The target is a STAS domain-containing protein from Rhodospirillales.

Target sequence: MKYELSDAGGQRVLVLRDQLTDADRAVMETVIPQLLAGGVKTVCVDLERLDYMDSAGLGMLLTMRDRAGKAGVQIRLSKPRGDVKDLLALACFDTLFTIDP

Starting antibody Fv, numbered sequentially along each chain: VH: EVQLLESGGGLVQPGGSLRLSCAASGFTSNEGRMSWVRQAPGKGLEWVSSIYLDSDRIYYADSVKGRFTISRDNSKNTLYLQMNSLRAEDTAVYYCARSFLVQTTPPRLEVVWGQGTTVTVSS VL: QAVLTQPASLSASPGASASLTCTLRSGFNVGNFVIYWYQQKPGSPPQYLLRYLSDSIKQQGSGVPSRFSGSKDASANAGILLISGLQSEDEADYYCMIQYGGARVFGGGTKLTVL

The predicted pose of the binder on its target:
Amino acid sequence: MKYELSDAGGQRVLVLRDQLTDADRAVMETVIPQLLAGGVKTVCVDLERLDYMDSAGLGMLLTMRDRAGKAGVQIRLSKPRGDVKDLLALACFDTLFTIDP
Amino acid sequence: EVQLLESGGGLVQPGGSLRLSCAASGFTSNEGRMSWVRQAPGKGLEWVSSIYLDSDRIYYADSVKGRFTISRDNSKNTLYLQMNSLRAEDTAVYYCARSFLVQTTPPRLEVVWGQGTTVTVSS
Amino acid sequence: QAVLTQPASLSASPGASASLTCTLRSGFNVGNFVIYWYQQKPGSPPQYLLRYLSDSIKQQGSGVPSRFSGSKDASANAGILLISGLQSEDEADYYCMIQYGGARVFGGGTKLTVL
């Protein structure tokens, strides 16, 4: 997984690139606290450049949502494409997240 | 109804080239993926290449990297596979397939296949 | 080594059940992958049957009878296609497939004979 974290436009954005798989658990554990720091209320996870995700990737997004909720932070997903969009649809993630097209 | 129609197969010598086409009709969105999948005589399915319609992502099987190029022409709703440096092991029926989500509740995966076009590489 | 391994053939009687296995190579955890299943009859293109990640995350293909179902055997590192109430038209080749990165990987296929 490659990622970029920014506060552009008054919104915290996590851009994910390449793949989100079981191998990324350790990196994601370091990323989640950074997403939630500084009293933000909403974080956008930009999926437009994410090419592949496995079921561990689904689990990591759920963990992020759970921890953000405990910190009073809403997680939004943005622009899933291709196979990632398909997997999110299969898992009914639209019932758990706001997903921006 | 959605349909895929392959063309461009034929007999070619080793080292030769062919261009396959897949004409798509009846699709209502730019979403999903188009793929080439081949099947050698009496053998199983082998994925060759995919192109994602909502991005510019393209992937190839290792067996064809550097020799085959997938592309599409959106104005003609047509997928292409340019095959260069052909080898005997490229002999197969080549299927075009499109995978897409139908907007139901929940969304359902649909996969449509063409009838295939036969490529024979023989000296 | 092949990423996905399927037995070459399987025979079963009409009305019985057939269990078709798709074993992932060591280093792949079946729990991490959506297992896709395809049916192919002689002279025809393949047809998508279903996909299975877990009992709560699965989907039947459009028009596919409910007697076709997916499961996994974690101890064998395998996806399973179960066909119950076998009918003569179920005689076909069956392929499993997974996505691995941007690639798609098929198993070698199982020829199911209904006798």

Every structure and effect on binding described here is a computer prediction, not a measurement.

## Mutant 1: heavy Y52K

Heavy Y52, in CDR-H2, rests against target G82 and D83 and hydrogen bonds to the latter. With lysine in its place, the mutant is predicted to bind far worse than the starting design, which remains the running best.

The modelled complex is too uncertain to show what the lysine does. A positive charge might seem to suit an aspartate, but a flexible chain is probably a poor substitute for the flat ring.

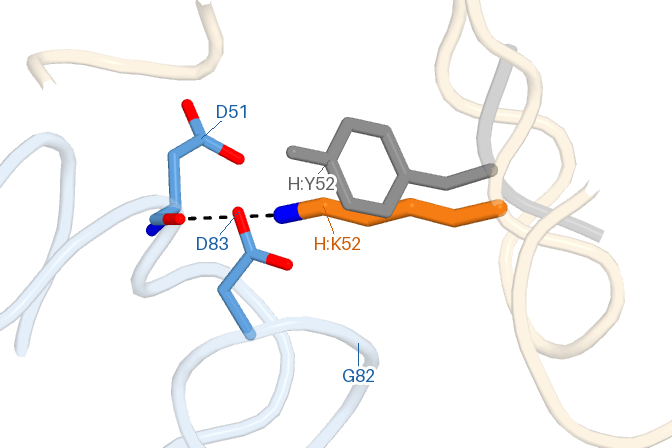
Heavy Y52K near target D51, G82 and D83, with the old side chain in gray, the new one in orange and target residues in blue. In every panel, a dashed line is a polar contact in that particular model; the text goes by what most predictions agree on, which may be fewer bonds.

## Mutant 2: light N32L

In CDR-L1, light N32 meets target S55 through a hydrogen bond between their backbones. Predicted affinity increases sharply with leucine, and this mutant becomes the running best.

The backbone bond survives, and the new side chain lies against target D22 and D54. Even acidic residues offer carbon atoms to pack against, and that added contact likely explains the gain.

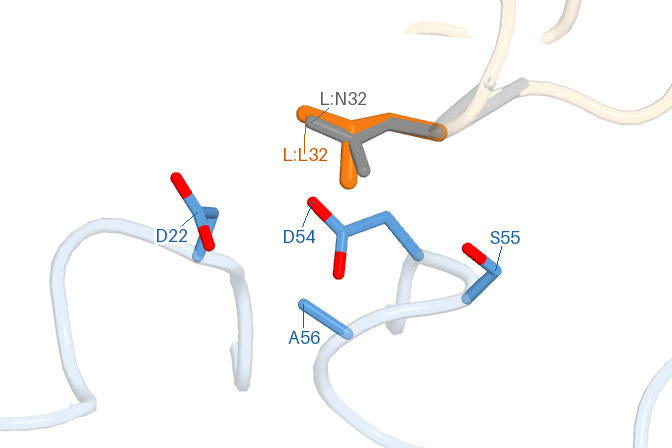
Light N32L beside target D22, D54, S55 and A56.

## Mutant 3: light L32F

Phenylalanine now replaces the leucine that contacts target D22 and D54. This replacement is expected to reduce affinity greatly, so leucine stays.

The backbone still bonds to target S55, and the ring touches D22 but not D54. A larger, rigid side chain seems to fit this surface less well than a branched one.

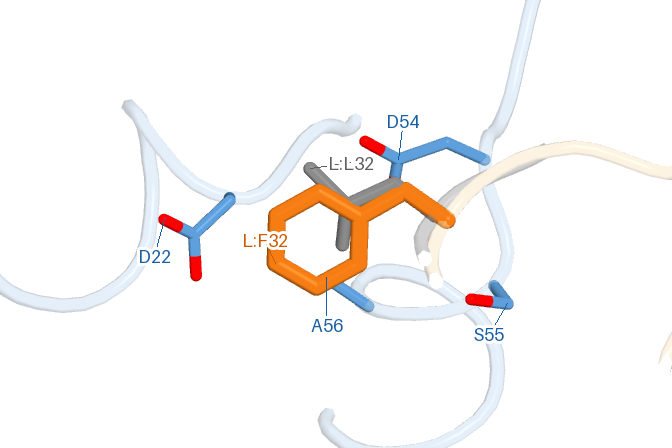
Light L32F with target D22, D54, S55 and A56.

## Mutant 4: light L32F and Y100L

The same replacement beside target D22 and D54 is paired with light Y100L in CDR-L3, where the tyrosine only grazes target Y52. The pair is predicted to bind worse than the running best.

This time light F32 reaches target D22, D54 and A56, while light L100 has no lasting contact and heavy R33 loses its salt bridge to target D83. The decrease is smaller than with L32F alone, perhaps because the ring settles differently, but neither phenylalanine mutant matches the leucine version.

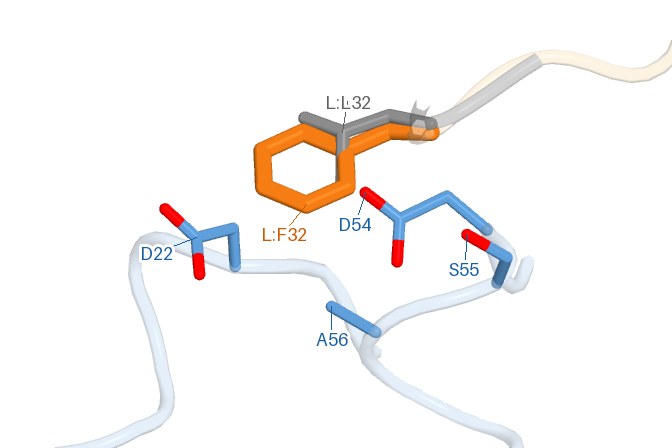
Light L32F in the double mutant, near target D22, D54, S55 and A56.

## Mutant 5: light L53K

Light L53, in CDR-L2, sits against target S55. When it becomes lysine, predicted affinity decreases steeply.

The lysine still reaches that serine and heavy Y59 gains contact with target D51, but the backbone of light G31 loses its hydrogen bond to target S55. A charge may be costly to shield from water here, and may disturb the neighboring loop.

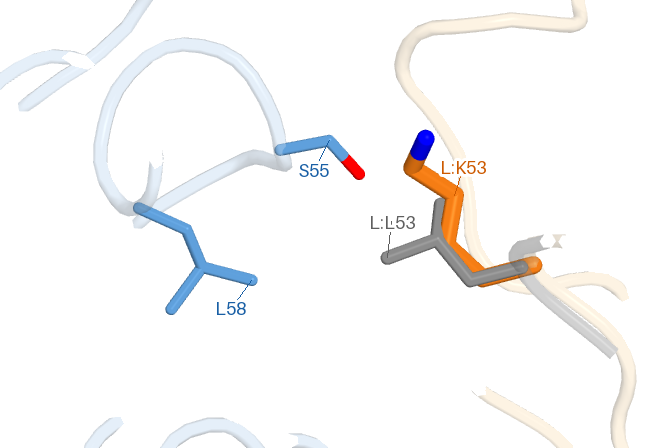
Light L53K next to target S55 and L58.

## Mutant 6: heavy R33L and L101T

Heavy R33 in CDR-H1 forms a salt bridge with target D83, while heavy L101 in CDR-H3 brushes target D86 and A89. Changing them to leucine and threonine gives a mutant predicted to bind much worse.

The threonine hydrogen bonds to target D86, but the new leucine hardly reaches D83, and heavy P106 loses contact with target C92. The missing salt bridge is a plausible cause, though neither replacement is tested alone.

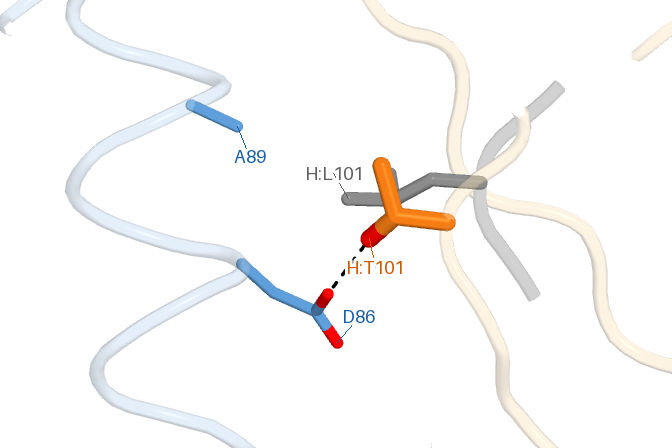
Heavy L101T with target D86 and A89.

## Mutant 7: light F33H and Q99P

Both positions face target Y52: light F33 in CDR-L1 skims it, and light Q99 in CDR-L3 makes a backbone hydrogen bond to it. Together, the replacements are expected to enhance affinity, and both join light N32L in the running best.

Light H33 now hydrogen bonds to target Y52, and light P99 nestles against target D83. Heavy R33 adds contact with target G82 and a salt bridge to D86, while heavy Y52 trades target D83 for R81. Histidine offers a polar ring and proline may stiffen its loop, but the credit cannot be divided between them.

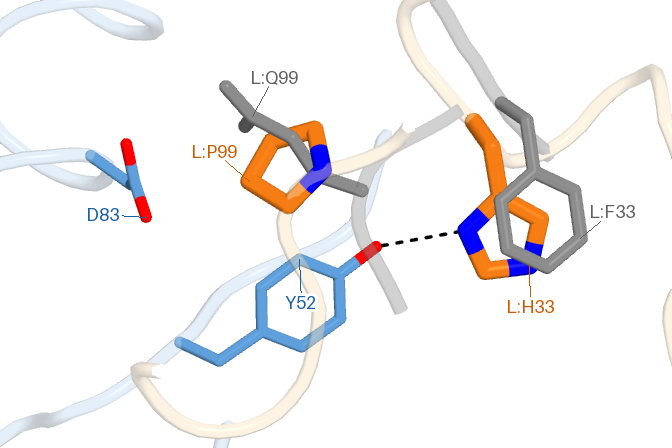
Light Q99P and F33H with target Y52 and D83.

## Mutant 8: light I57L

Light I57, in CDR-L2, covers L90 and A91 on a target helix. Leucine leaves predicted affinity essentially unchanged, and the running best keeps isoleucine.

The leucine touches the same residues, suggesting that this hydrophobic patch accepts either branching pattern.

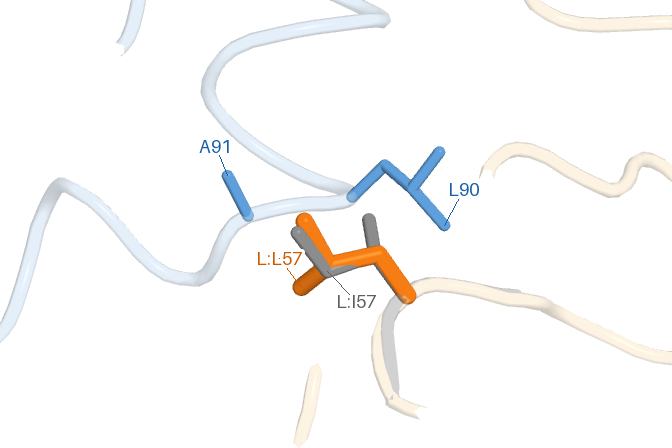
Light I57L against target L90 and A91.

## Mutant 9: heavy E31W

Tryptophan replaces heavy E31, a CDR-H1 glutamate that forms a salt bridge with target K85. The mutant is predicted to bind worse.

The ring lies against the lysine but cannot pair with its charge, which is probably a poor trade. Nearby heavy-chain contacts with target R81 and G82 also disappear, including a salt bridge from heavy D54.

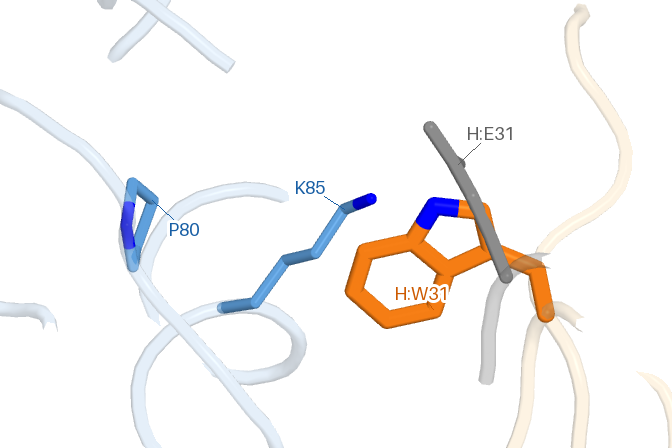
Heavy E31W near target P80 and K85.

## Mutant 10: light R51K

Light R51 is a framework residue that leans on target L90 and hydrogen bonds to the backbone of target D86. Replacing it with lysine brings a large decrease in predicted affinity.

The L90 contact remains, but the hydrogen bond goes, as do heavy-chain contacts with target R81, G82 and K85. Charge alone appears insufficient: arginine's longer reach and broad hydrogen-bonding tip may be what this site needs.

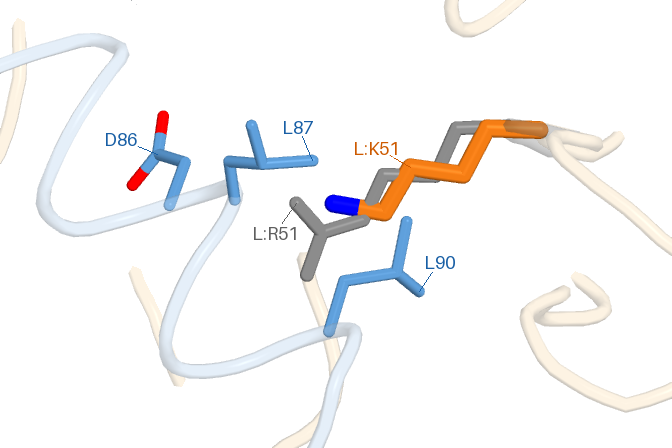
Light R51K beside target D86, L87 and L90.

## Mutant 11: light G31Q

In the running best, light G31 of CDR-L1 has only marginal contact with target S55. The glutamine mutant is predicted to bind about equally well and is not carried forward.

Contact stays marginal, so the added side chain probably has little to engage. Heavy D54 loses its salt bridge to target R81 without an evident net cost.

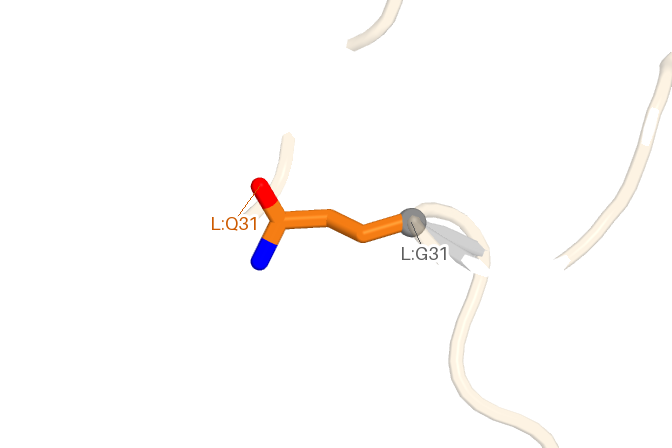
Light G31Q, with no target residue near enough to be drawn.

## Mutant 12: heavy D56Y and light K58V

Heavy D56 in CDR-H2 forms a salt bridge with target R49, and light K58 in CDR-L2 just reaches target L90. This combination is expected to reduce affinity substantially.

The tyrosine finds no stable partner, while the valine remains at the edge of L90. Heavy-chain contacts with target R81, G82 and K85 are lost too. Removing the charge pair could explain the result, but the light-chain replacement may contribute.

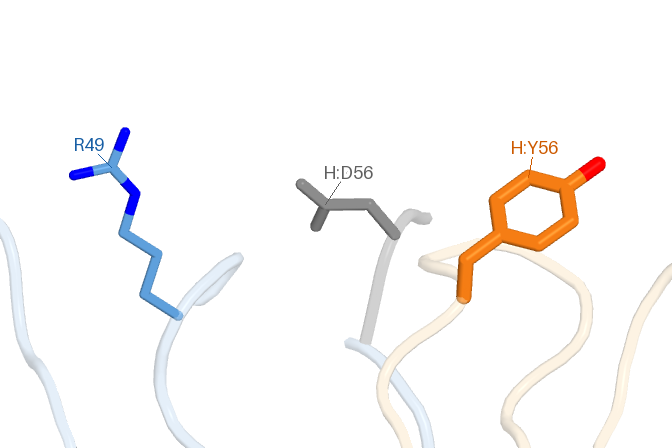
Heavy D56Y near target R49.

## Mutant 13: light R51N and P99Y

These replacements alter light R51, which contacts target L90 and the D86 backbone, and light P99, which rests on target D83. Predicted affinity decreases greatly.

The short asparagine loses the backbone bond and most of the L90 contact. Tyrosine still meets D83, and heavy Y52 shifts from target R81 back to D83. The result fits a preference for arginine at light 51, as in mutant 10, although the tyrosine's share is unknown.

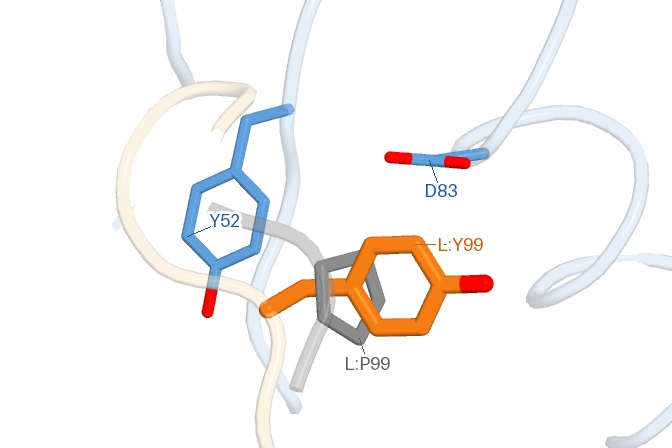
Light P99Y with target Y52 and D83.

## Mutant 14: heavy E31A

Heavy E31, the salt-bridge partner of target K85, is now trimmed to alanine. This mutant is predicted to bind worse.

Alanine makes no persistent contact, and heavy-chain contacts around target R81 and G82 again fall away. Since both a small and a large neutral residue do worse here, the lost negative charge is the likely common cause.

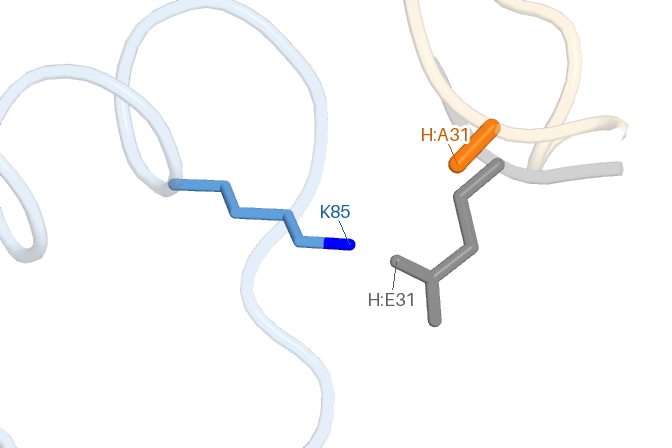
Heavy E31A near target K85.

## Mutant 15: heavy S55W

Heavy S55, in CDR-H2, touches target R81. With tryptophan here, the mutant is predicted to bind better and becomes the running best.

The ring spreads across target L50, D51, R81 and G82, and the residue hydrogen bonds to the backbone of target E48. Heavy R57 gains packing against target D51, although heavy R33, Y52 and D54 give up some around target R81 and G82. Spanning these target loops with one broad side chain seems to outweigh those losses.

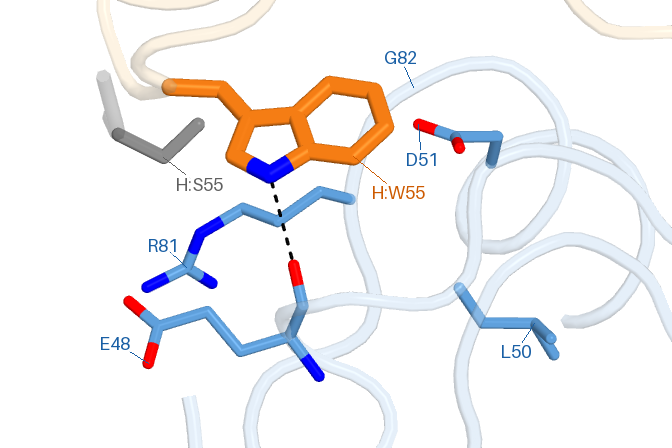
Heavy S55W among target E48, L50, D51, R81 and G82.

## Mutant 16: heavy W55R

Arginine replaces the tryptophan that bonds to target E48 and covers L50, D51, R81 and G82. Predicted affinity decreases, so tryptophan is retained.

Arginine preserves the E48 bond and R81 contact and adds a salt bridge to D51, but no longer covers L50 or G82. Heavy D54 and R57 also lose polar contacts. Broad packing appears to be worth more here than an extra charge pair.

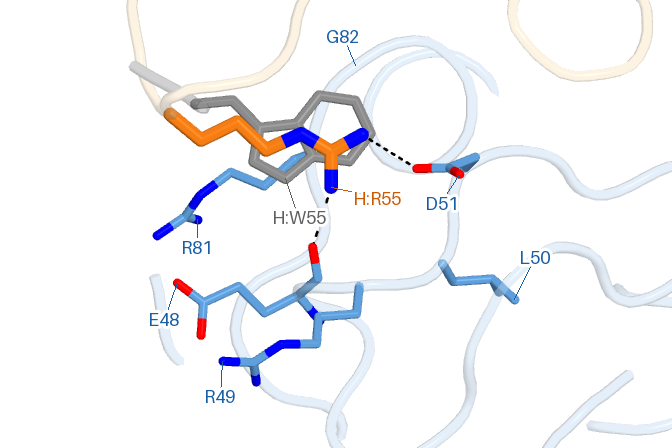
Heavy W55R among target E48, R49, L50, D51, R81 and G82.

## The overall best and what the predictions favor

The overall best carries light N32L, F33H and Q99P with heavy S55W. It is predicted to bind far better than the starting design, and its interface is modelled with confidence.

Final sequence: VH: EVQLLESGGGLVQPGGSLRLSCAASGFTSNEGRMSWVRQAPGKGLEWVSSIYLDWDRIYYADSVKGRFTISRDNSKNTLYLQMNSLRAEDTAVYYCARSFLVQTTPPRLEVVWGQGTTVTVSS VL: QAVLTQPASLSASPGASASLTCTLRSGFNVGLHVIYWYQQKPGSPPQYLLRYLSDSIKQQGSGVPSRFSGSKDASANAGILLISGLQSEDEADYYCMIPYGGARVFGGGTKLTVL

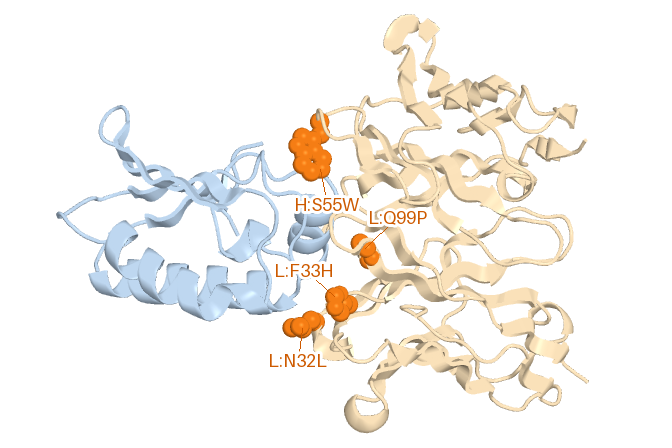
The final complex, with the target in pale blue, the binder in pale orange and side chains that differ from the start as orange spheres.

Along the target helix that holds D83 and D86, the predictions favor complementary charge, supplied by heavy R33 and light R104. Toward target A89 through C92, they favor nonpolar contact from heavy L101, P106 and P107 and light V34 and I57, where leucine serves about as well as isoleucine. Light 51, beside target L90, does best as arginine.

At the target loops around D51 and G82, the favored residues are aromatic heavy Y52 and W55, surrounded by the polar contacts of heavy D54, R57 and Y59. An acidic residue is also preferred at heavy 31, and possibly heavy 56, although neither is among the final model's main contacts.

Near target S55, the predictions favor leucines at light 32 and 53, with the CDR-L1 backbone hydrogen bonds intact. Light H33 and P99 are favored as a pair, facing target Y52 and D83.

The predictions argue against lysine at heavy 52, light 51 or light 53, phenylalanine at light 32, and neutral replacements for the salt-bridging residues tested. Extra bulk appears to help where its shape suits the surface, as at heavy 55, but not where it displaces a useful charge.